A patch where acidic side chains lie among hydrophobic ones poses a double problem for a binder: covering a carboxylate costs it its water, while the greasy surface next door calls for a close nonpolar fit. Such a patch, formed mostly by strands and loops, was the site here, on the glycine cleavage system protein GcvH from an unclassified Caballeronia. The binder was a nanobody. Every structure and every effect on binding below came from prediction, so each is at best a plausible guess and none was measured.

Target sequence: MDFPQELRYTASHEWIRVEPDGIAAIGLTSHAGEALGDIVFVELPNVGADVTAGLACALVESVKAASDIYAPLTGKVTAINETVKNSPDTMMEAPYENWLFKISFDGEQQLAPLLSADDYAHGLE

Starting nanobody: QVQLVESGGGLVQAEGSLRLSCLVSGDLASAQSAGWYRQAPGKQREFVARIQSDGSIKYADSVRGRFTISKDNSKKTLYLQMGSLQPEDTAVYYCRLFLGLIYWGQGTQVTVSS

The predicted pose of the binder on its target:
């Protein structure tokens, strides 16, 4: 199972794409999708909401389970993916293209605890 | 800082009824959604019932027709009326609120004896 090398990861299966101007796009890994199965519902934070690294800020539901999505960074939500919100069953068709929400964050030091693709993959073994 | 406190759980005989309450310290009326989830021993937490801000309601198939979710915004309380209870309904029941962020209660135990 390949994990894009340009992304950062969490142990709770979020991926992070750092974008220009202190923005990060957040999504779920393909591994999370395999564990969840068919996704039927997602709740995303409001644009403008403050999120805190390590705290639950979103929810994903499959036919068999409900799981929290944890913010990987402290900051403010700047965007949500309306296409995924309206059609959550499509989220895992392209998990690394289907971002869920974006965070504006301060401080590059916040990225230090995030995992590389290799470290994330080794944690799954 | 929203807090959720569930109450009303307990031991009940099969075919009995219980009403769960969830007292919300925040603005329940403004919540994007409010709902109930449950977790039985050895199982994953699963959806039970949800009210969305537009008033729409959804139930898990396993409880449809037996459970009723409601809320009273003036009392800041979310309810789950559970009827025709079966041993399979035994679980810890959690209140959840989506108000900008997601908040969970601590849970209340429901045990259905045969």

Residues are numbered sequentially along each chain, without an antibody numbering scheme. In the starting model, the nanobody's Arg50 and Tyr37 met the target's Glu61, its Arg96 and Ser33 met Glu43, and its Trp104 met Asp68. Its CDR3 loop lay against the target's Leu44, Pro45 and Cys57 to Leu59. Each round mutated the running best, initially this design.

The first round tried Phe98Val in CDR3, and computed binding went down sharply. The phenylalanine had rested against the target's Glu43, Leu44 and Pro45, whereas the valine variant could not be placed with confidence. A short, branched side chain probably could not reach across that surface.

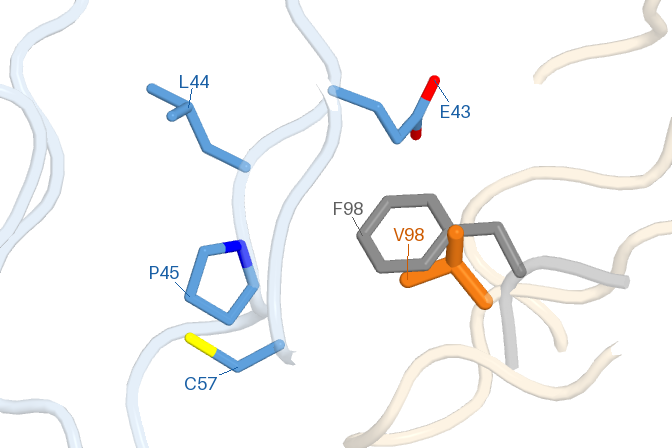
Phe98Val beside the target's Glu43, Leu44, Pro45 and Cys57, with the old side chain gray, the new one orange and target residues blue. Dashes in these pictures mark polar contacts in a single prediction; the discussion ignores those that don't recur across predictions.

Gly100Leu, also in CDR3, was far inferior by the score. The glycine had only grazed the target's Pro45, Asn46 and Ala49, and leucine left the complex without a reliable model. A bulky nonpolar group may have been awkward at this partly polar edge.

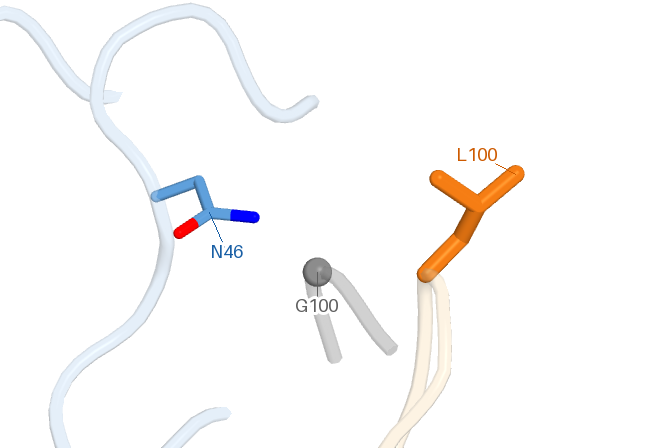
Gly100Leu near the target's Asn46.

With Ile102Arg, computed binding again fell steeply. The CDR3 isoleucine had lain along the target's Cys57, Ala58 and Leu59. No trustworthy arrangement emerged for arginine, whose long, charged side chain plausibly suited this uncharged strand poorly.

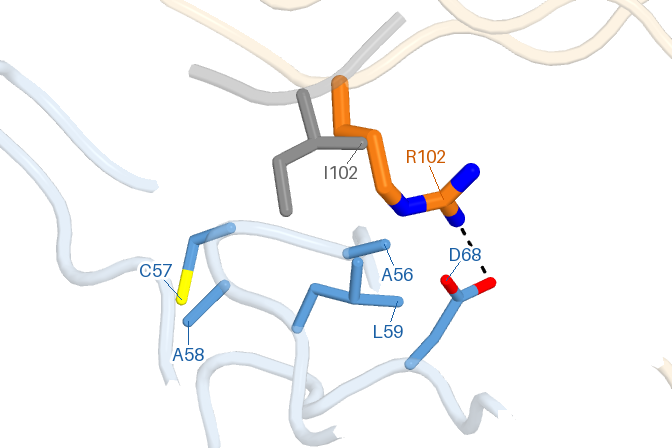
Ile102Arg with the target's Ala56 to Leu59 and Asp68.

Phe98Tyr+Gly100Trp proved far inferior by the score. The model no longer settled on a position for the nanobody, so no new contacts could be read around the target's Pro45. Because the mutations came together, this round could not apportion the blame.

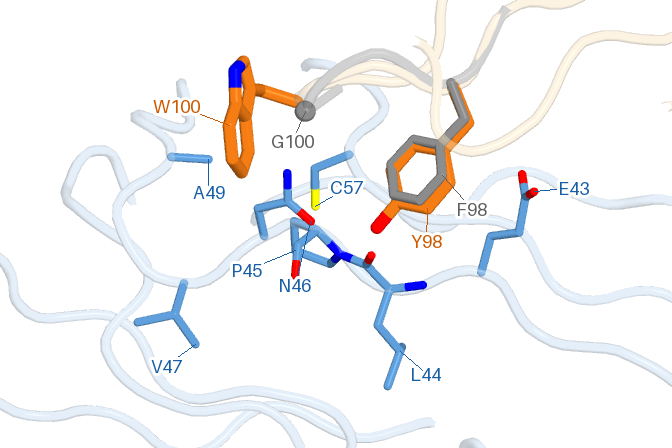
Phe98Tyr+Gly100Trp laid onto the earlier design's pose, near the target's Glu43 to Val47, Ala49 and Cys57.

Computed binding went up with Lys58Asn+Phe98Met, which became the running best. Nanobody position 58, in CDR2, had no lasting hold on the target before or after. Met98 kept the contacts with the target's Glu43 and Pro45 but gave up Leu44, while the nanobody's Ile102 traded the target's Leu59 for Ala56. Flexible methionine may have let the loop resettle, but neither mutation was tested alone.

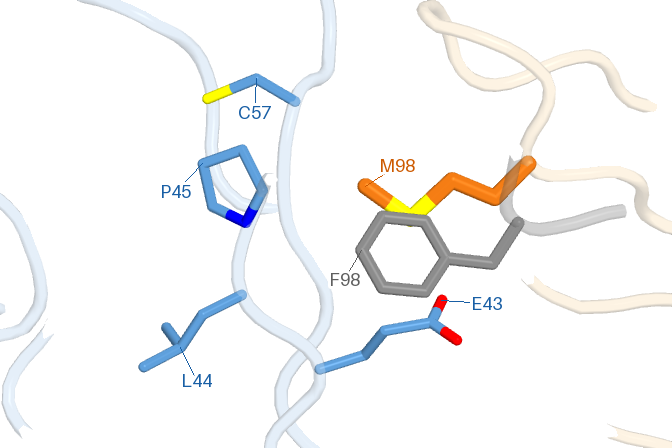
Phe98Met beside the target's Glu43, Leu44, Pro45 and Cys57.

Gly100Asn was superior by the score and was carried forward too. In this setting neither residue touched the target consistently, so the contacts did not explain the gain.

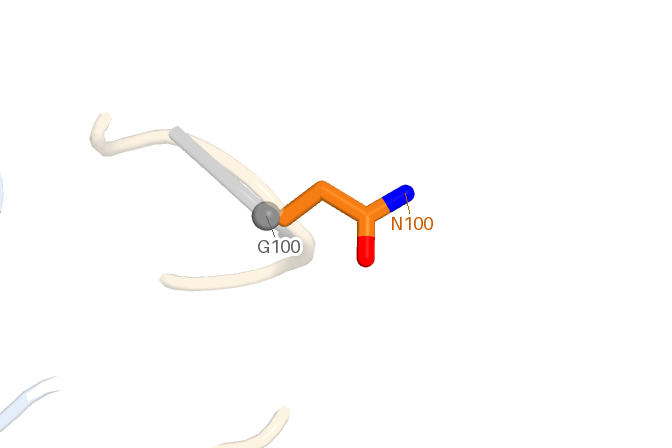
Gly100Asn, with no target residue close enough to be drawn.

Arg50Leu, in CDR2, sent computed binding far down. Arginine had leaned on the target's Phe41 and formed a salt bridge with Glu61. Leucine could offer nonpolar surface but no charge, and its placement was uncertain.

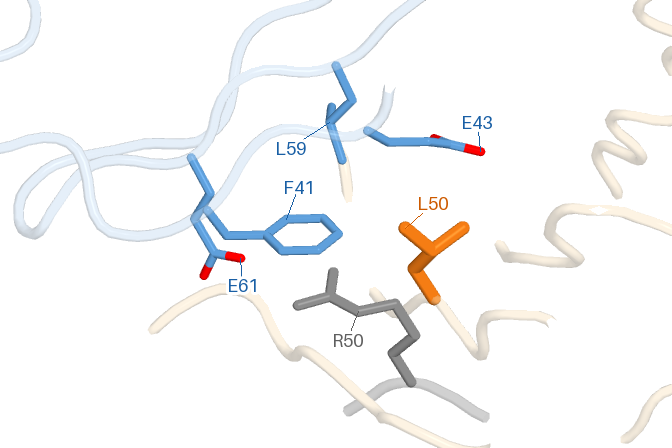
Arg50Leu with the target's Phe41, Glu43, Leu59 and Glu61.

Arg96Val, at the base of CDR3, was likewise far inferior by the score. Arginine had paired with the target's Glu43 and pressed against Leu59, and valine held on to neither. The nanobody's Ile102 regained Leu59, but that apparently could not make up for the missing salt bridge.

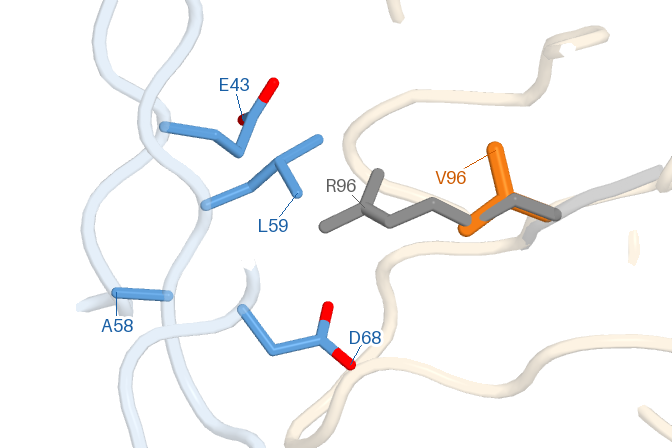
Arg96Val with the target's Glu43, Ala58, Leu59 and Asp68.

Ile102Thr raised computed binding and joined the running best. Isoleucine had covered the target's Ala56, Cys57 and Ala58; threonine touched only Ala56 but added a hydrogen bond to it, backbone to backbone. Since the hydroxyl did not make that bond, the smaller side chain may simply have let the main chains approach. The nanobody's Gln32, Asn100 and Leu101 also gained contacts with the target's Asn46, Ala49 and Val51, respectively.

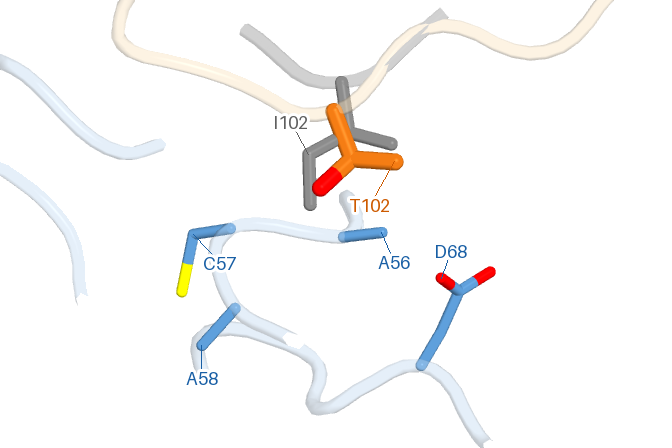
Ile102Thr with the target's Ala56, Cys57, Ala58 and Asp68.

Arg50Ser brought a large drop in computed binding and no dependable model of the complex. Serine is polar, but it was presumably too short to replace arginine against the target's Phe41 and Glu61, and it carried no charge.

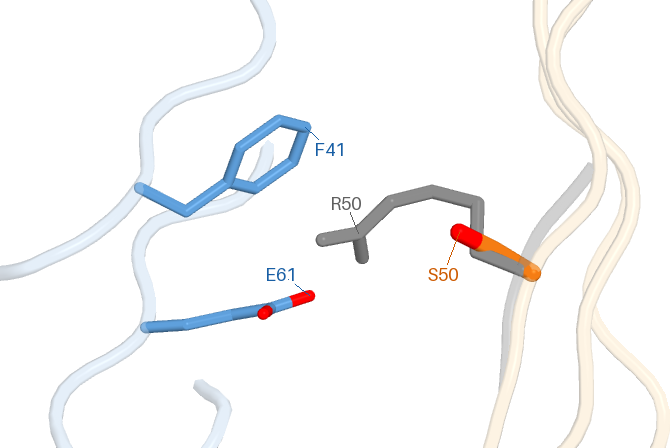
Arg50Ser laid onto the earlier design's pose, near the target's Phe41 and Glu61.

Ser33Lys, in CDR1, was far inferior by the score. Serine had hydrogen-bonded to the target's Glu43, and lysine yielded no credible docking. A positive charge near a glutamate looks attractive, but the nanobody's Arg96 already served that carboxylate, and a long cation may have crowded or repelled it.

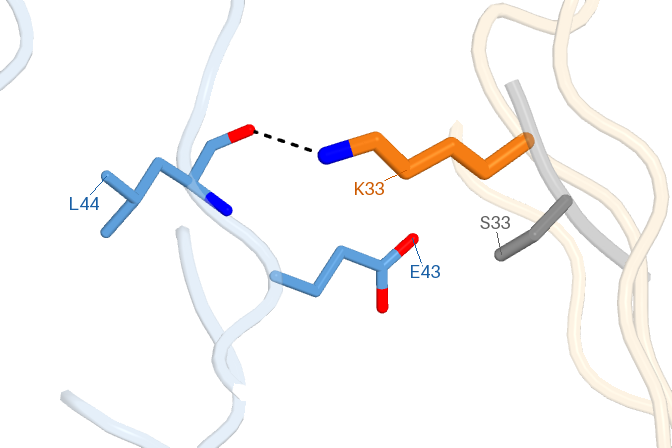
Ser33Lys beside the target's Glu43 and Leu44.

Under Asn100Met+Thr102Phe, computed binding went down a long way. Methionine still touched the target's Ala49, and phenylalanine spread over Ala56 to Ala58, but the backbone hydrogen bond disappeared. The nanobody's Gln32 also lost the target's Asn46, and its Leu101 lost Val51 and Cys57. The added bulk may have displaced the loop, though the two mutations could not be separated.

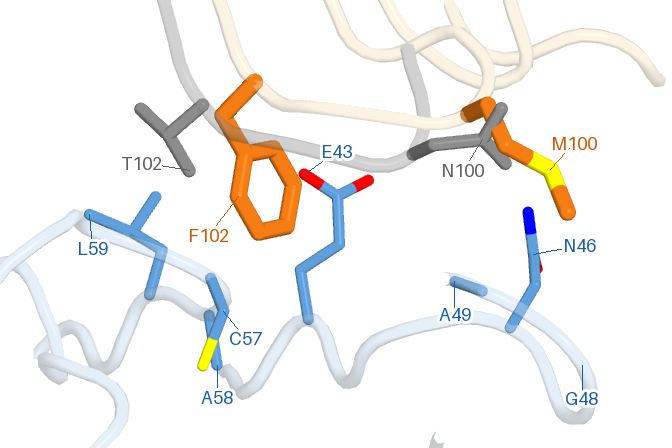
Asn100Met+Thr102Phe with the target's Asn46, Ala49 and Cys57 to Leu59.

Arg50His left the design far inferior by the score. Histidine stayed against the target's Phe41 but made no salt bridge with Glu61, and the nanobody's Asn100 and Leu101 lost the target's Ala49 and Cys57. Keeping the contact with the aromatic ring thus seemed insufficient without the charge pair.

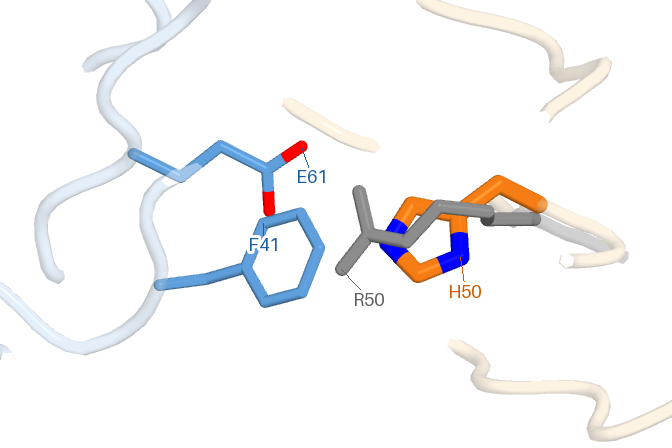
Arg50His with the target's Phe41 and Glu61.

Computed binding dropped heavily with Arg50Ala. A methyl group could hardly stand in for arginine at the target's Phe41 and Glu61, and the nanobody's position became uncertain.

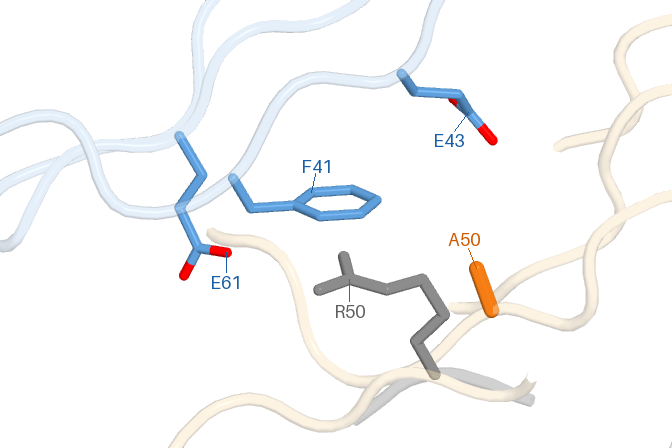
Arg50Ala with the target's Phe41, Glu43 and Glu61.

Arg50Phe+Thr102Ile came out far inferior by the score, with no convincing complex. It removed the charge facing the target's Glu61 and restored the residue that had lacked the backbone bond to Ala56. Either could have contributed.

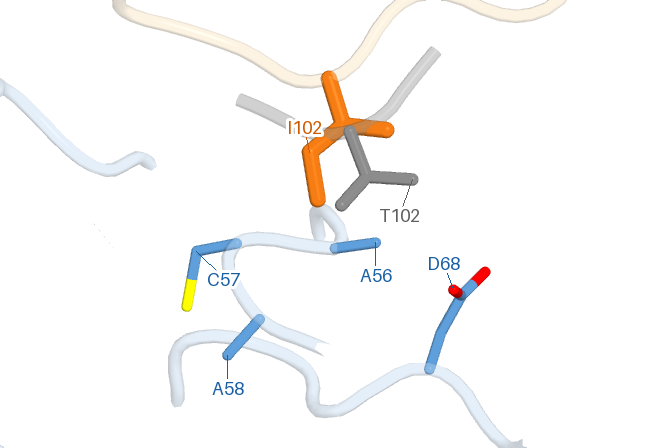
Thr102Ile with the target's Ala56, Cys57, Ala58 and Asp68.

Asn100Trp drove computed binding down sharply. Tryptophan touched the target's Ala49 as asparagine had, but the nanobody's Gln32 lost the target's Asn46, and its Leu101 lost Val51 and Cys57. The large ring seemed to unsettle other contacts while adding none, echoing the earlier leucine at this position.

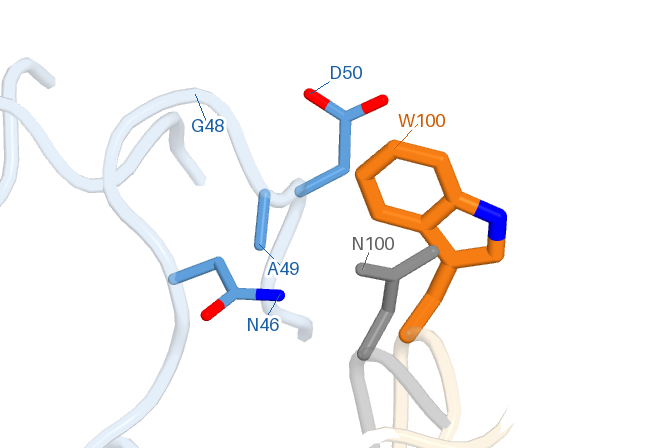
Asn100Trp with the target's Asn46, Gly48, Ala49 and Asp50.

Met98Leu was inferior by the score, though less drastically. Leucine retained the target's Glu43 but lost Pro45, and the nanobody's Leu101 came away from the target's Val51 and Cys57. As with valine, a shorter, branched side chain probably lacked the reach.

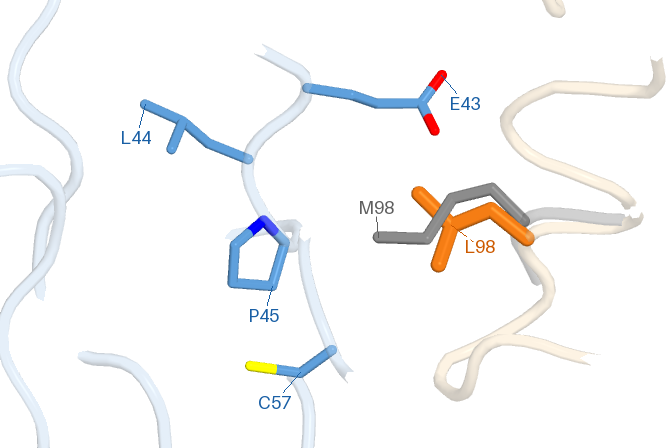
Met98Leu beside the target's Glu43, Leu44, Pro45 and Cys57.

Arg50Phe on its own lowered computed binding greatly and gave no secure placement. An aromatic partner for the target's Phe41 apparently could not replace the salt bridge to Glu61. This mutation alone was therefore enough to account for a large fall when paired with Thr102Ile.

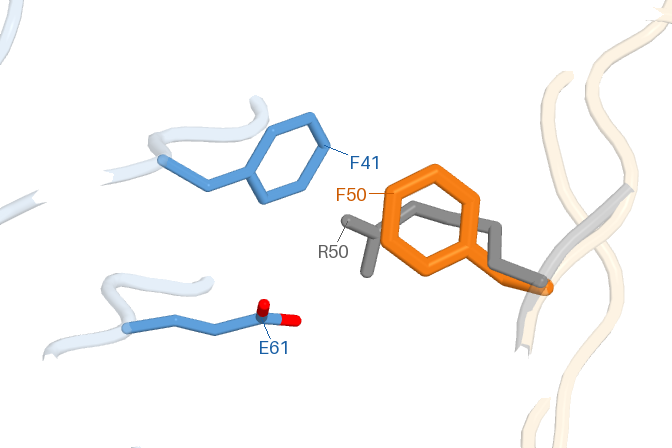
Arg50Phe laid onto the earlier design's pose, near the target's Phe41 and Glu61.

Met98Tyr took computed binding up and became the running best. Methionine had touched the target's Glu43 and Pro45; tyrosine lay against Glu43, Leu44 and Cys57 and hydrogen-bonded to the backbones of the latter two. The nanobody's Asn100 gained the target's Pro45 and a hydrogen bond to the Asn46 backbone, its Leu101 exchanged the target's Val51 for Leu55, and its Gln32 let go of Asn46. Tyrosine seemed to combine reach with a polar tip. This cast suspicion on tryptophan in the earlier Phe98Tyr+Gly100Trp, although the surrounding sequence had since changed.

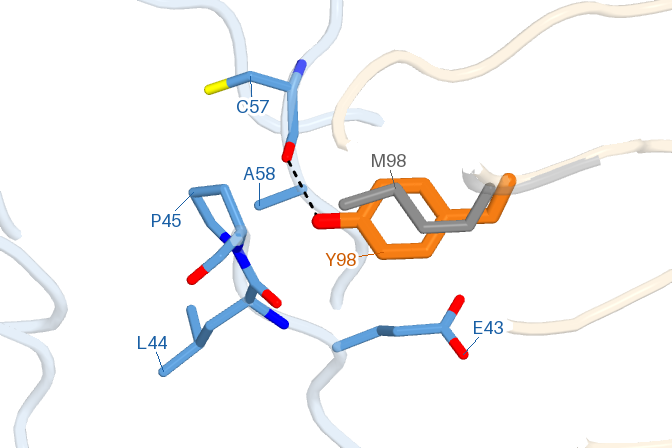
Met98Tyr with the target's Glu43, Leu44, Pro45, Cys57 and Ala58.

That design was the best overall. It differed from the start by Lys58Asn+Phe98Tyr+Gly100Asn+Ile102Thr, was far superior to it by the score, and had a confidently predicted interface.

Final nanobody: QVQLVESGGGLVQAEGSLRLSCLVSGDLASAQSAGWYRQAPGKQREFVARIQSDGSINYADSVRGRFTISKDNSKKTLYLQMGSLQPEDTAVYYCRLYLNLTYWGQGTQVTVSS

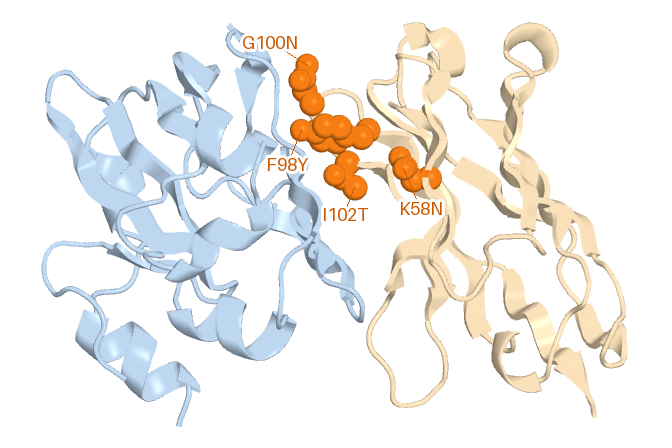
The whole final complex, with the target pale blue, the nanobody pale orange and the side chains that differ from the start as orange spheres.

Taken together, the predictions favored a binder that answered the target's glutamates with arginines: Arg50 for Glu61, backed by contact with Phe41, and Arg96 for Glu43, backed by Leu59. A small hydrogen-bonding residue, the nanobody's Ser33, completed the Glu43 site. The framework supplied Tyr37 for the target's Glu61, Trp104 for Asp68 and a backbone bond from Arg45 to Ala66, though none of these was varied.

In CDR3, the predictions favored side chains that allowed hydrogen bonds to the target's backbone: a long, polar-tipped tyrosine at 98 between the target's Leu44 and Cys57, a compact asparagine at 100 beside Asn46, and a small threonine at 102 against Ala56. On the nanobody, they argued against replacing either glutamate-pairing arginine, against lysine at 33 or arginine at 102, against valine or leucine at 98, and against bulky hydrophobic residues at 100.